# Side-chain replacements in a minibinder against 3-oxoadipate enol-lactonase

A proline in a surface helix is the most distinctive residue of this site on 3-oxoadipate enol-lactonase, offering a rigid, nonpolar ring amid helices, loops and a β-strand. Every structure and binding effect described here is predicted by computation, not measured.

Target sequence: MPTITADDGCPIHVELTGSEGSPALMLSNSLGTNLHMWDDQVGEWSKYFRVIRYDRRGHGQSGASKGPYSMERLGRDVLSVLDALGVEKTHWCGLSMGGMVGQWLGANAPSRISKLILSNTNSYYADKKIWEDRIRFLDSNDLDKLVDPNMERWFTADFRARAPQAVARMREIFLTTSKEGYVACCQAIRDMDLRASNPSIAALTLVIVGAQDPATPPSQGEAIAQQIKSAKLISFEAAHIANMEQPAPYTKAVLDFLKS

Starting binder sequence: DPKVTYYNGGDDDNDEDDFEDRVAFYLKKLRQYAKQLKEMDDNGSDDEEEREFLEKAFSSVFNALIMHLEENGVDTSGIDKEELKEFLAQ

Here is the predicted structure of the unmutated complex.
């Protein structure tokens, strides 16, 4: 459970699972979560990979520097973690904001990325209003005012009914996220445009969408898959946090892609 | 079971690109960007955001092409970005 210092001094909390001799697989989280969003996957994936989970800057047990953040800042945090662990190349599975960081890494640090999995994510927001409104709202409000609509975006009504304990854990994680860190990440998402560099991504890529995802609808994943050479796209019956809503098929599909 | 959709020539049986297919993909993108930049010049466009996007896109894919060529033993020392851009815009 090391704490790794990013190149600007920010402490990054990391958890390693699996054999050090196995190929690396780094997991990257959705906005407003921590590394425990991957608990349903780590057991099976660590049989085949050295699984690297971390808390993003401004989240979980990692430090929260003053924002705004950028995808470059967040990508350089990952490079610092890889360097400190002695990991030259890793597979990447990123969900939402983790997929945005993955796109940046695939284009800007291609020598560090083996296979790339981009789940429930986007490359560009032409209409900035959704993010600007959220940033402005948080000037005068705390995350507690956002948690209920956030759970509705993350999980279908069916999942919220059948797995209330899982939703309750994710609700608590969201509520304990640093507001300053959350806002700094919203600014990174608002300001990103990954479309210019995505065609340069050489890594074999799997794009995952949730058919009922209202936060990053399937069309956004489809656009990414069209930007990247030899991309595959799969769809699950899920909202935004598809790895938790469809854990067995998600776990199998990623593993099959990585071992292919 | 999830549905799998392929883009840009990928399939289940061949997850890795071959050298020539990737070169062709990069050149197609570079040609598209170069022609769009020339069209902006020809039309007298002052859309600086679009020009900046296209220049960044061209540079990113050009660098990827060079890296791909070098990884496969091709000498790239005679390949100039601006000369290639002008050639592809024709």
């Amino acid at each position: 459970m090391p704490t790794i210092t990013a190149d600007d001094g920010c402490p990054i909390h990391v958890e390693l699972t699996g054999s050090e001799g196995s190929p690396a697989l780094m997991l990257s989280n959705s906005l407003g979560t921590n590394l425990h969003m991957w608990d349903d996957q780590v057991g099976e994936w660590s049989k085949y990979f050295r699984v690297i989970r971390y808390d993003r800057r401004g989240h979980g047990q990692s430090g929260a520097s003053k924002g705004p953040y950028s995808m470059e800042r967040l990508g350089r945090d990952v490079l610092s973690v890889l360097d400190a662990l002695g990991v030259e190349k890793t597979h990447w599975c990123g969900l939402s904001m983790g997929g945005m960081v993955g796109q940046w890494l695939g284009a800007n640090a291609p020598s560090r990325i083996s296979k790339l999995i981009l789940s429930n994510t986007n490359s560009y927001y032409a209409d900035k209003k959704i993010w600007e409104d959220r940033i402005r709202f948080l000037d005068s409000n705390d995350l507690d005012k956002l948690v209920d609509p956030n759970m509705e975006r993350w999980f279908t009504a069916d999942f919220r009914a059948r797995a209330p304990q899982a939703v309750a854990r994710m609700r608590e994680i969201f509520l304990t996220t640093s507001k300053e860190g959350y806002v700094a990440c919203c600014q990174a998402i608002r300001d990103m445009d990954l479309r210019a560099s995505n065609p340069s991504i050489a890594a074999l890529t799997l794009v995952i969408v949730g058919a009922q995802d209202p936060a990053t609808p399937p069309s956004q994943g489809e656009a990414i898959a069209q930007q990247i050479k030899s991309a595959k796209l799969i769809s699950f019956e899920a909202a935004h946090i598809a790895n938790m809503e469809q854990p067995a098929p998600y776990t199998k599909a990623v593993l099959d892609f990585l071992k292919s | 079971d999830p549905k799998v959709t392929y883009y840009n020539g990928g399939d289940d049986d061949n997850d890795e690109d071959d050298f020539e297919d990737r070169v062709a993909f990069y050149l197609k993108k570079l040609r598209q960007y170069a022609k769009q930049l020339k069209e902006m010049d020809d039309n007298g466009s002052d859309d600086e955001e679009e020009r900046e996007f296209l220049e960044k896109a061209f540079s990113s894919v050009f660098n990827a092409l060079i890296m791909h060529l070098e990884e496969n033993g091709v000498d790239t020392s005679g390949i100039d970005k601006e000369e290639l851009k002008e050639f592809l815009a024709q």

The binder has 90 residues, and every residue numbered above 100 belongs to the target. Initially, the binder's first strand pairs with the target strand at Leu233, its first helix lies against Pro199 and Lys229, and its second helix covers Arg195 to Ser200. Each candidate is made from, and compared with, the working design, meaning the best so far.

## Tyr7Val + Gly10Gln + Phe25Trp

Binder loop residue Tyr7 touches Ala225, Gln226 and Leu233, while Gly10 grazes Ser230. Phe25, in the first helix, rests on Pro199 and Lys229. The candidate outperforms the start in silico and becomes the working design.

Trp25 hydrogen-bonds to the Pro199 backbone and lies against Gln227, Ile228 and Lys229. Val7 gives up Leu233, Gln10 stays peripheral, and binder Lys3 gains a backbone bond to Ser235. The indole, a broad ring with a hydrogen-bond donor, plausibly helps, although its effect is not isolated.

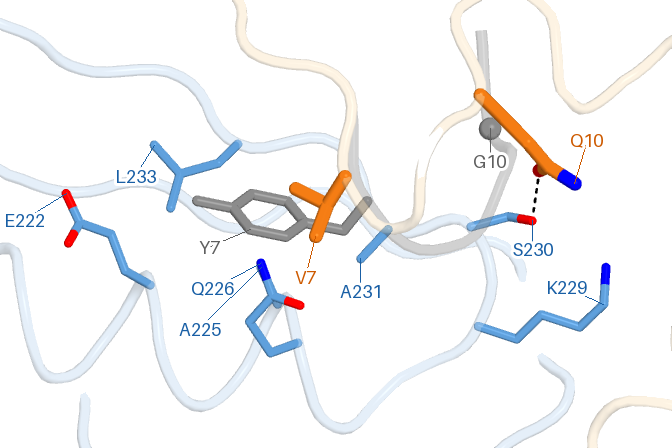
Tyr7Val + Gly10Gln, with old side chains gray, new ones orange, and target residues including Ala225, Gln226 and Ser230 blue. Each close-up shows one of several predicted models, with close polar atoms joined by dashes; some don't hold up in repeat predictions, and the text doesn't count them.

## Arg22Met + Phe53Arg + Lys56Trp

Arg22, in the first helix, contacts Ala202 and Lys229. In the second helix, Phe53 covers Asp193, Arg195 and Ala196, and Lys56 meets Ala196. In silico, the combination underperforms by a wide margin.

Met22 keeps both neighbors and Trp56 adds Ser197, but Arg53 leaves Ala196 and brings positive charge near Arg195. Repulsion may contribute, as may loss of the strand bond to Ser235.

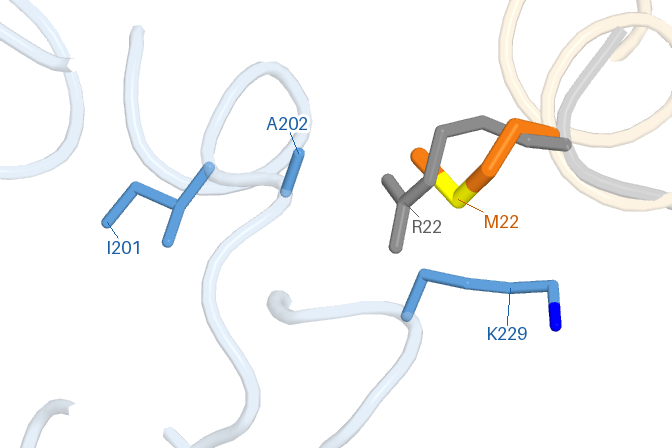
Arg22Met beside target Ile201, Ala202 and Lys229.

## Val4Gln + Asn14Trp + Arg22Glu

Strand residue Val4 sits on Ile234, loop residue Asn14 brushes Leu204, and Arg22 meets Ala202 and Lys229. This candidate greatly underperforms in silico.

Trp14 reaches Leu204, Lys232 and Phe257, but Gln4 loses Ile234, Glu22 loses Ala202, and Trp25 leaves Ile228. The added surface apparently cannot offset the disrupted packing.

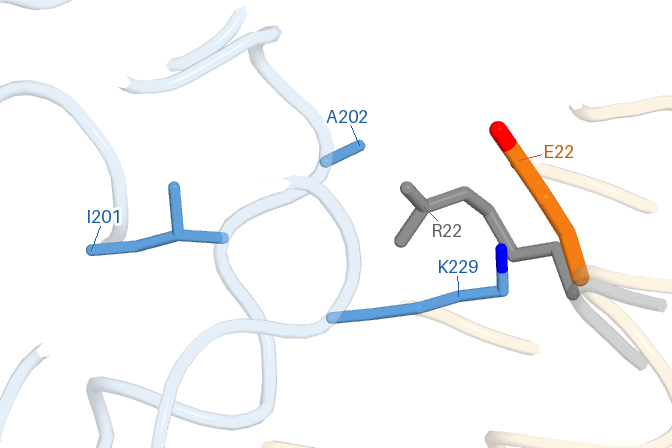
Arg22Glu with target Ile201, Ala202 and Lys229.

## Asp21Gln + Arg22Tyr + Lys56Arg

Asp21, in the first helix, skims Lys229; Arg22 touches Ala202 and Lys229, and Lys56 touches Ala196. The result underperforms the working design in silico.

Gln21 remains marginal, and Tyr22 bonds to the Ala202 backbone. However, Arg56 scarcely reaches Ala196 and the Ser235 bond disappears, losses that may outweigh the gain.

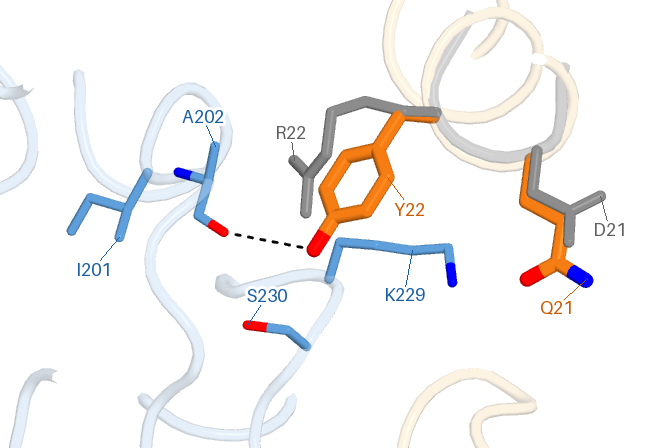
Asp21Gln + Arg22Tyr near target Ala202, Lys229 and Ser230.

## Asn8His + Arg22Glu + Trp25Gln

Loop residue Asn8 bonds to the Ile228 backbone and Trp25 to that of Pro199, while Arg22 lies against Ala202 and Lys229. With all three replaced, the binder underperforms severely in silico.

No reliable placement on the target emerges. Removing the indole and the loop amide together could be responsible, but there are no contacts to confirm this.

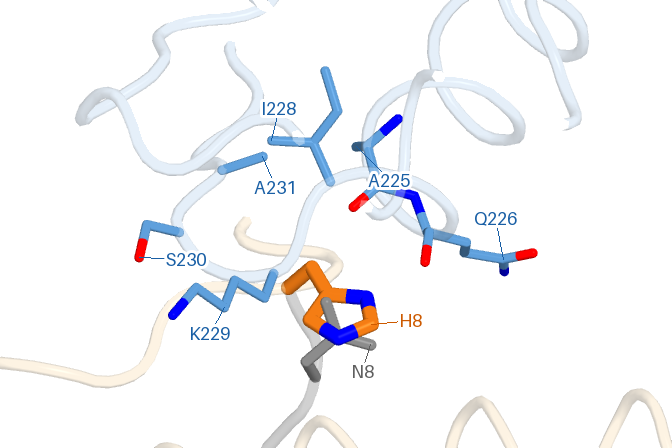
Asn8His with target Gln226, Ile228 and Lys229.

## Lys3Arg + Val61Tyr

Lys3 pairs with Ser235 through its backbone, and Val61, in the second helix, touches Pro199. The pair underperforms heavily in silico.

The binder's position becomes uncertain. Since Lys3Arg preserves charge, crowding by the much larger tyrosine is the likelier, though untested, cause.

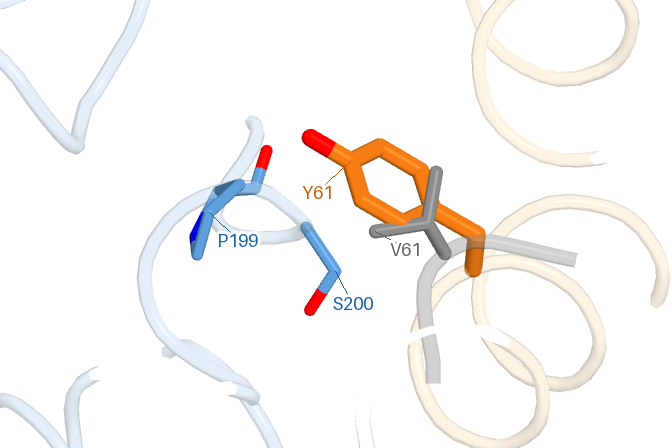
Val61Tyr beside target Pro199 and Ser200.

## Tyr26Met + Tyr33Asp + Lys56Arg

Both first-helix tyrosines lightly touch the Pro199 region, and Lys56 rests on Ala196. In silico, this candidate underperforms.

Arg56 retains Ala196, but Met26 and Asp33 make no lasting contact, and Trp25 loses Gln227 and Ile228. The tyrosines may help position their helix despite touching little themselves.

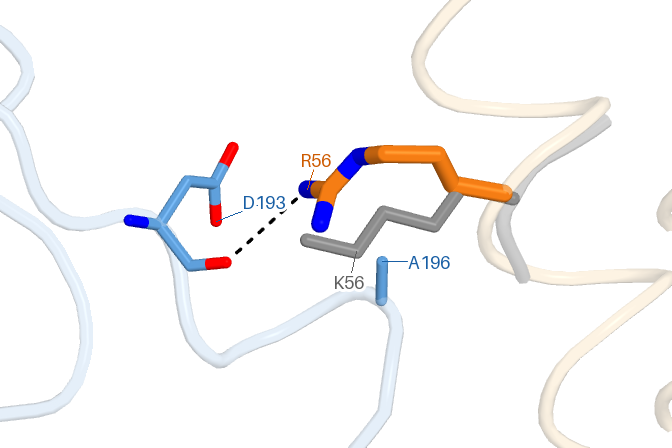
Lys56Arg near target Asp193 and Ala196.

## Asn8Ile + Lys29Arg + Ser60Asn

Asn8 bonds to the Ile228 backbone, first-helix Lys29 contacts Pro199, and second-helix Ser60 contacts Ser197. Together the replacements underperform in silico.

Arg29 and Asn60 gain bonds to the backbones of Gln226 and Ala196, respectively. Yet the binder shifts, and Lys3 pairs with Glu237 instead of Ser235. Isoleucine's side chain cannot hydrogen-bond, which may release the loop and let the strand slip.

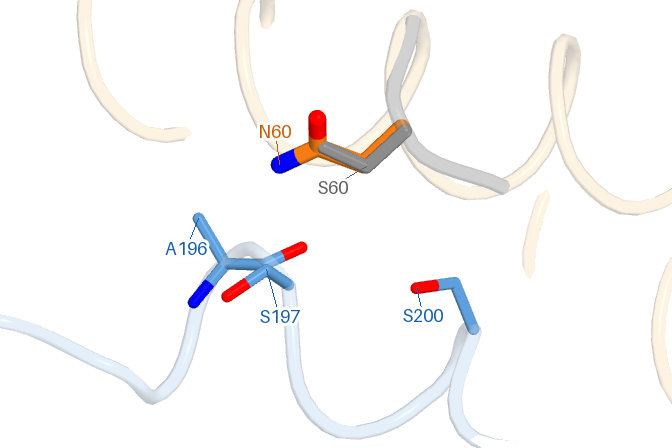
Ser60Asn with target Ala196, Ser197 and Ser200.

## Lys3Glu + Ser60Tyr

Lys3 makes the strand bond to Ser235, and Ser60 touches Ser197. This pair outperforms the working design in silico, and both replacements are carried forward.

Glu3 keeps the backbone pairing. Tyr60 retains Ser197, extends to Ala107 and Asn108, and hydrogen-bonds to Asn108, while binder Val61 adds Ser200. A long ring with a polar tip seems suited to reaching this further target helix, although the charge reversal at position 3 may also contribute.

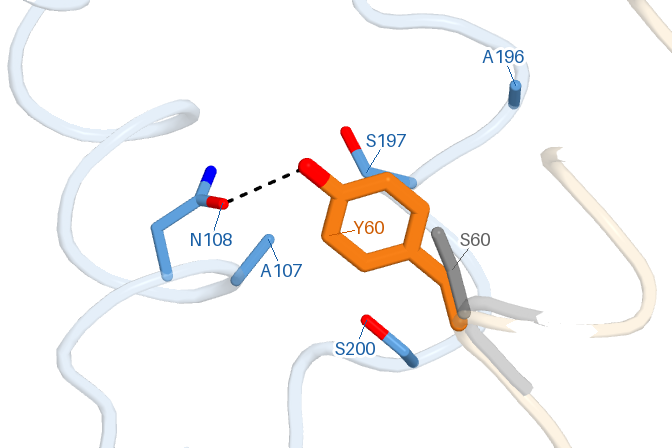
Ser60Tyr with target Ala107, Asn108 and Ser197.

## Arg22His + Tyr33Trp + Ala57Val

Arg22 now bonds to the backbones of Ile201 and Ala202. Tyr33 grazes Pro199, and second-helix Ala57 sits on Ala196. The candidate underperforms sharply in silico.

His22 touches only Lys229. Trp33 and Val57 both meet Pro199, while Trp25 loses its bond there and its contacts with Gln227 and Ile228. Extra bulk around the proline may displace the indole.

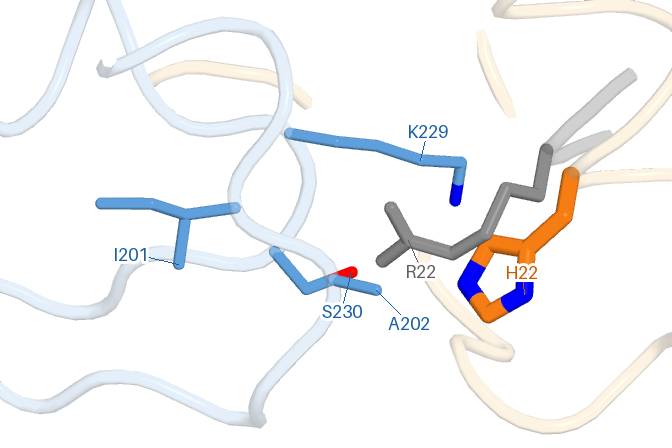
Arg22His near target Ile201, Ala202 and Lys229.

## Asn8Val + Lys56Tyr

In the working design, Asn8 bonds to the backbones of Ala225, Gln226 and Ile228, and Lys56 meets Ala196. In silico, the new pair greatly underperforms.

Tyr56 keeps Ala196, but Val8 disengages and the binder shifts, separating Tyr6 from Lys232 and Tyr60 from Ala107. This again suggests that the asparagine amide fixes the binder's position.

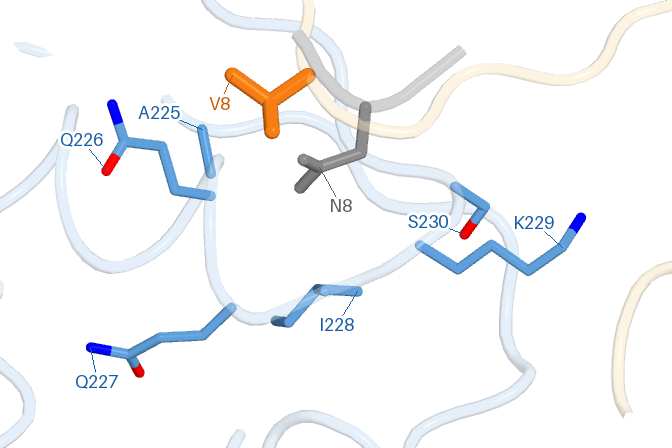
Asn8Val beside target Ala225, Gln226 and Ile228.

## Glu3Trp + Arg22Asp + Val61His

Glu3 pairs with Ser235, Arg22 bonds to Ile201 and Ala202, and Val61 lies on Pro199 and Ser200. This set underperforms by a large margin in silico.

Asp22 forms a salt bridge with Lys229, and His61 bonds to the Pro199 and Ser200 backbones. However, the former bonds at positions 3 and 22 vanish, and Trp25 loses Pro199. The new polar contacts seem a poor exchange.

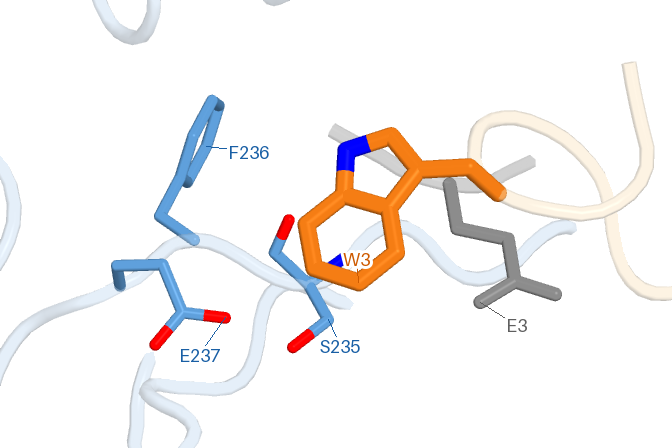
Glu3Trp alongside target Ser235, Phe236 and Glu237.

## Phe53Met + Tyr60Trp

Phe53 covers Asp193, Arg195 and Ala196, while Tyr60 bonds to Asn108. Replacing both gives a candidate that strongly underperforms in silico.

Met53 only brushes Ala196. Trp60 still reaches Ala107 and Asn108 but lacks the hydrogen bond. Either the missing ring at 53 or the missing hydroxyl at 60 could account for the decline.

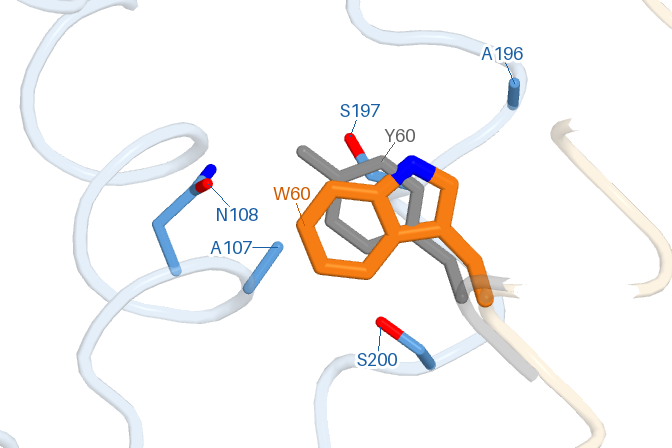
Tyr60Trp with target Ala107, Asn108 and Ser197.

## Tyr26His + Phe53Met + Ala57Gly

Tyr26 skims Pro199, Ser200 and Ala202, while Phe53 and Ala57 rest on the loop around Ala196. The candidate underperforms severely in silico.

All three new residues make only glancing contact, and Lys56 leaves Ala196, although Tyr33 gains a bond to its backbone. Reduced packing probably matters, and glycine may also loosen the helix.

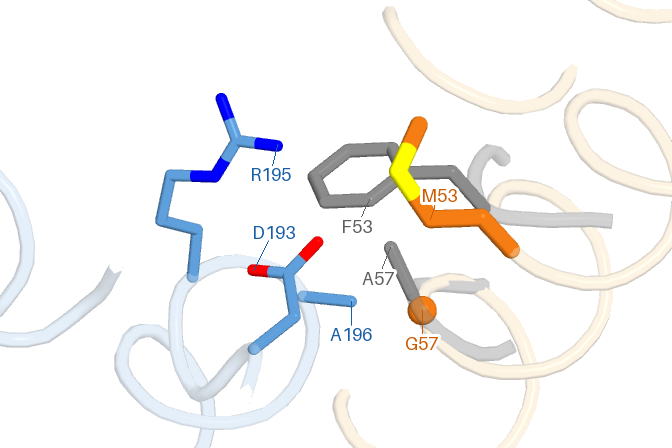
Phe53Met + Ala57Gly near target Asp193, Arg195 and Ala196.

## Glu3Asp + Ala57Val + Ala64Val

Glu3 pairs with Ser235, and second-helix Ala57 and Ala64 face Ala196 and Ser200, respectively. In silico, the combination underperforms heavily.

The complex cannot be modelled with confidence, so contacts offer no explanation. Branched valines might crowd these close approaches, and they favor helices less than alanine does.

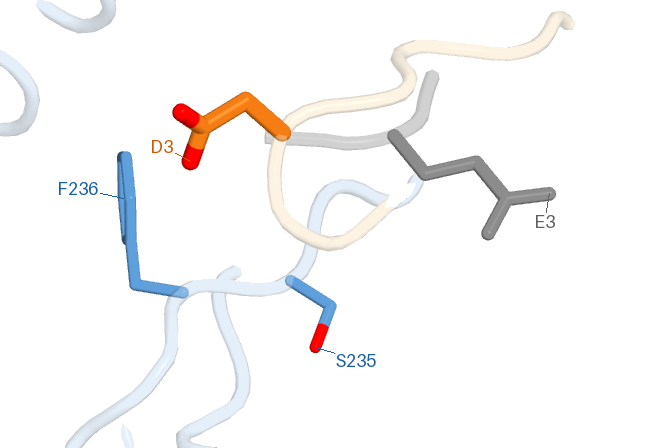
Glu3Asp beside target Ser235 and Phe236.

## Val7Phe + Met67Ile

Val7 touches Ala225 and Gln226 and shares a backbone bond with Ala231; second-helix Met67 touches Pro110. The candidate roughly matches the working design in silico and is not adopted.

Phe7 keeps the packing without the bond, and Ile67 has no stable contact. The lost interactions appear dispensable, unless the replacements offset each other.

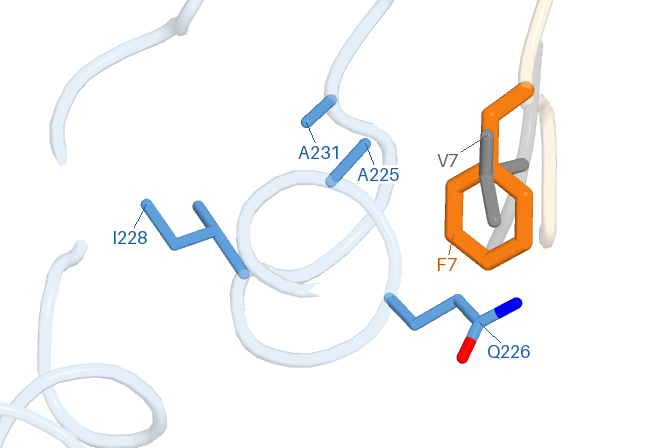
Val7Phe with target Ala225, Gln226 and Ala231.

## Tyr6Leu + Arg22Leu + Phe53Tyr

Strand residue Tyr6 lies on Lys232, Arg22 bonds to Ile201 and Ala202, and Phe53 covers the Arg195 loop. Performance in silico is essentially unchanged, and the working design stays.

Leu6 retains Lys232, and Tyr53 retains Arg195 and Ala196. Leu22 forfeits the arginine's bonds, while Tyr26 gains one to the Ser200 backbone. Arg22 thus seems replaceable, so earlier declines cannot simply be assigned to its removal.

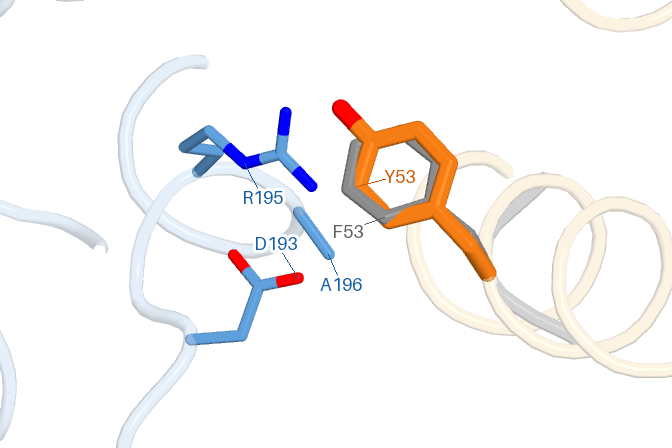
Phe53Tyr near target Asp193, Arg195 and Ala196.

## Tyr7Val + Gly10Gln + Phe25Trp + Lys3Glu + Ser60Tyr

The best design overall carries these five replacements. It far outperforms the start in silico, and its interface is predicted with confidence.

Final binder sequence: DPEVTYVNGQDDDNDEDDFEDRVAWYLKKLRQYAKQLKEMDDNGSDDEEEREFLEKAFSYVFNALIMHLEENGVDTSGIDKEELKEFLAQ

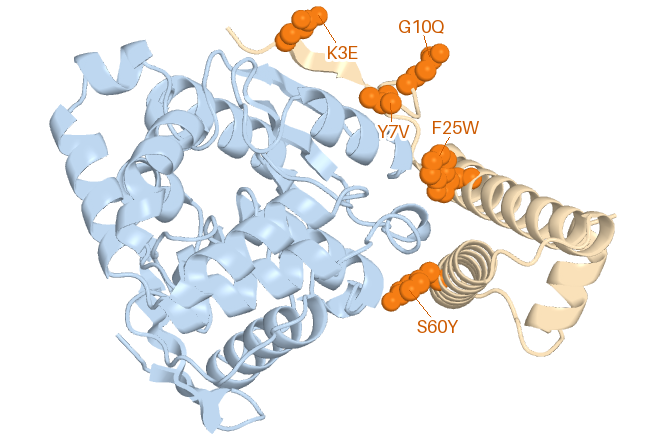
The whole final complex, with the target pale blue, the binder pale orange and side chains that differ from the start as orange spheres.

The predictions favor a binder strand paired with target Leu233 and Ser235, with a nonpolar residue at position 4 against Ile234 and an asparagine at 8 bonding to the backbone around Gln226. On the helices, they favor tryptophan at 25 between Pro199 and Lys229, an aromatic ring at 53 over Arg195 and Ala196, and tyrosine at 60 reaching Asn108. Positions 6, 7, 22 and 67 tolerate some nonpolar alternatives.

Because the replacements come in groups, these preferences are inferences. The predictions argue against removing the amide at 8 or the ring at 53, placing glycine at 57, and enlarging the small residues at 57, 61 and 64. They also disfavor new contacts gained at the cost of the strand pairing or the seating of Trp25.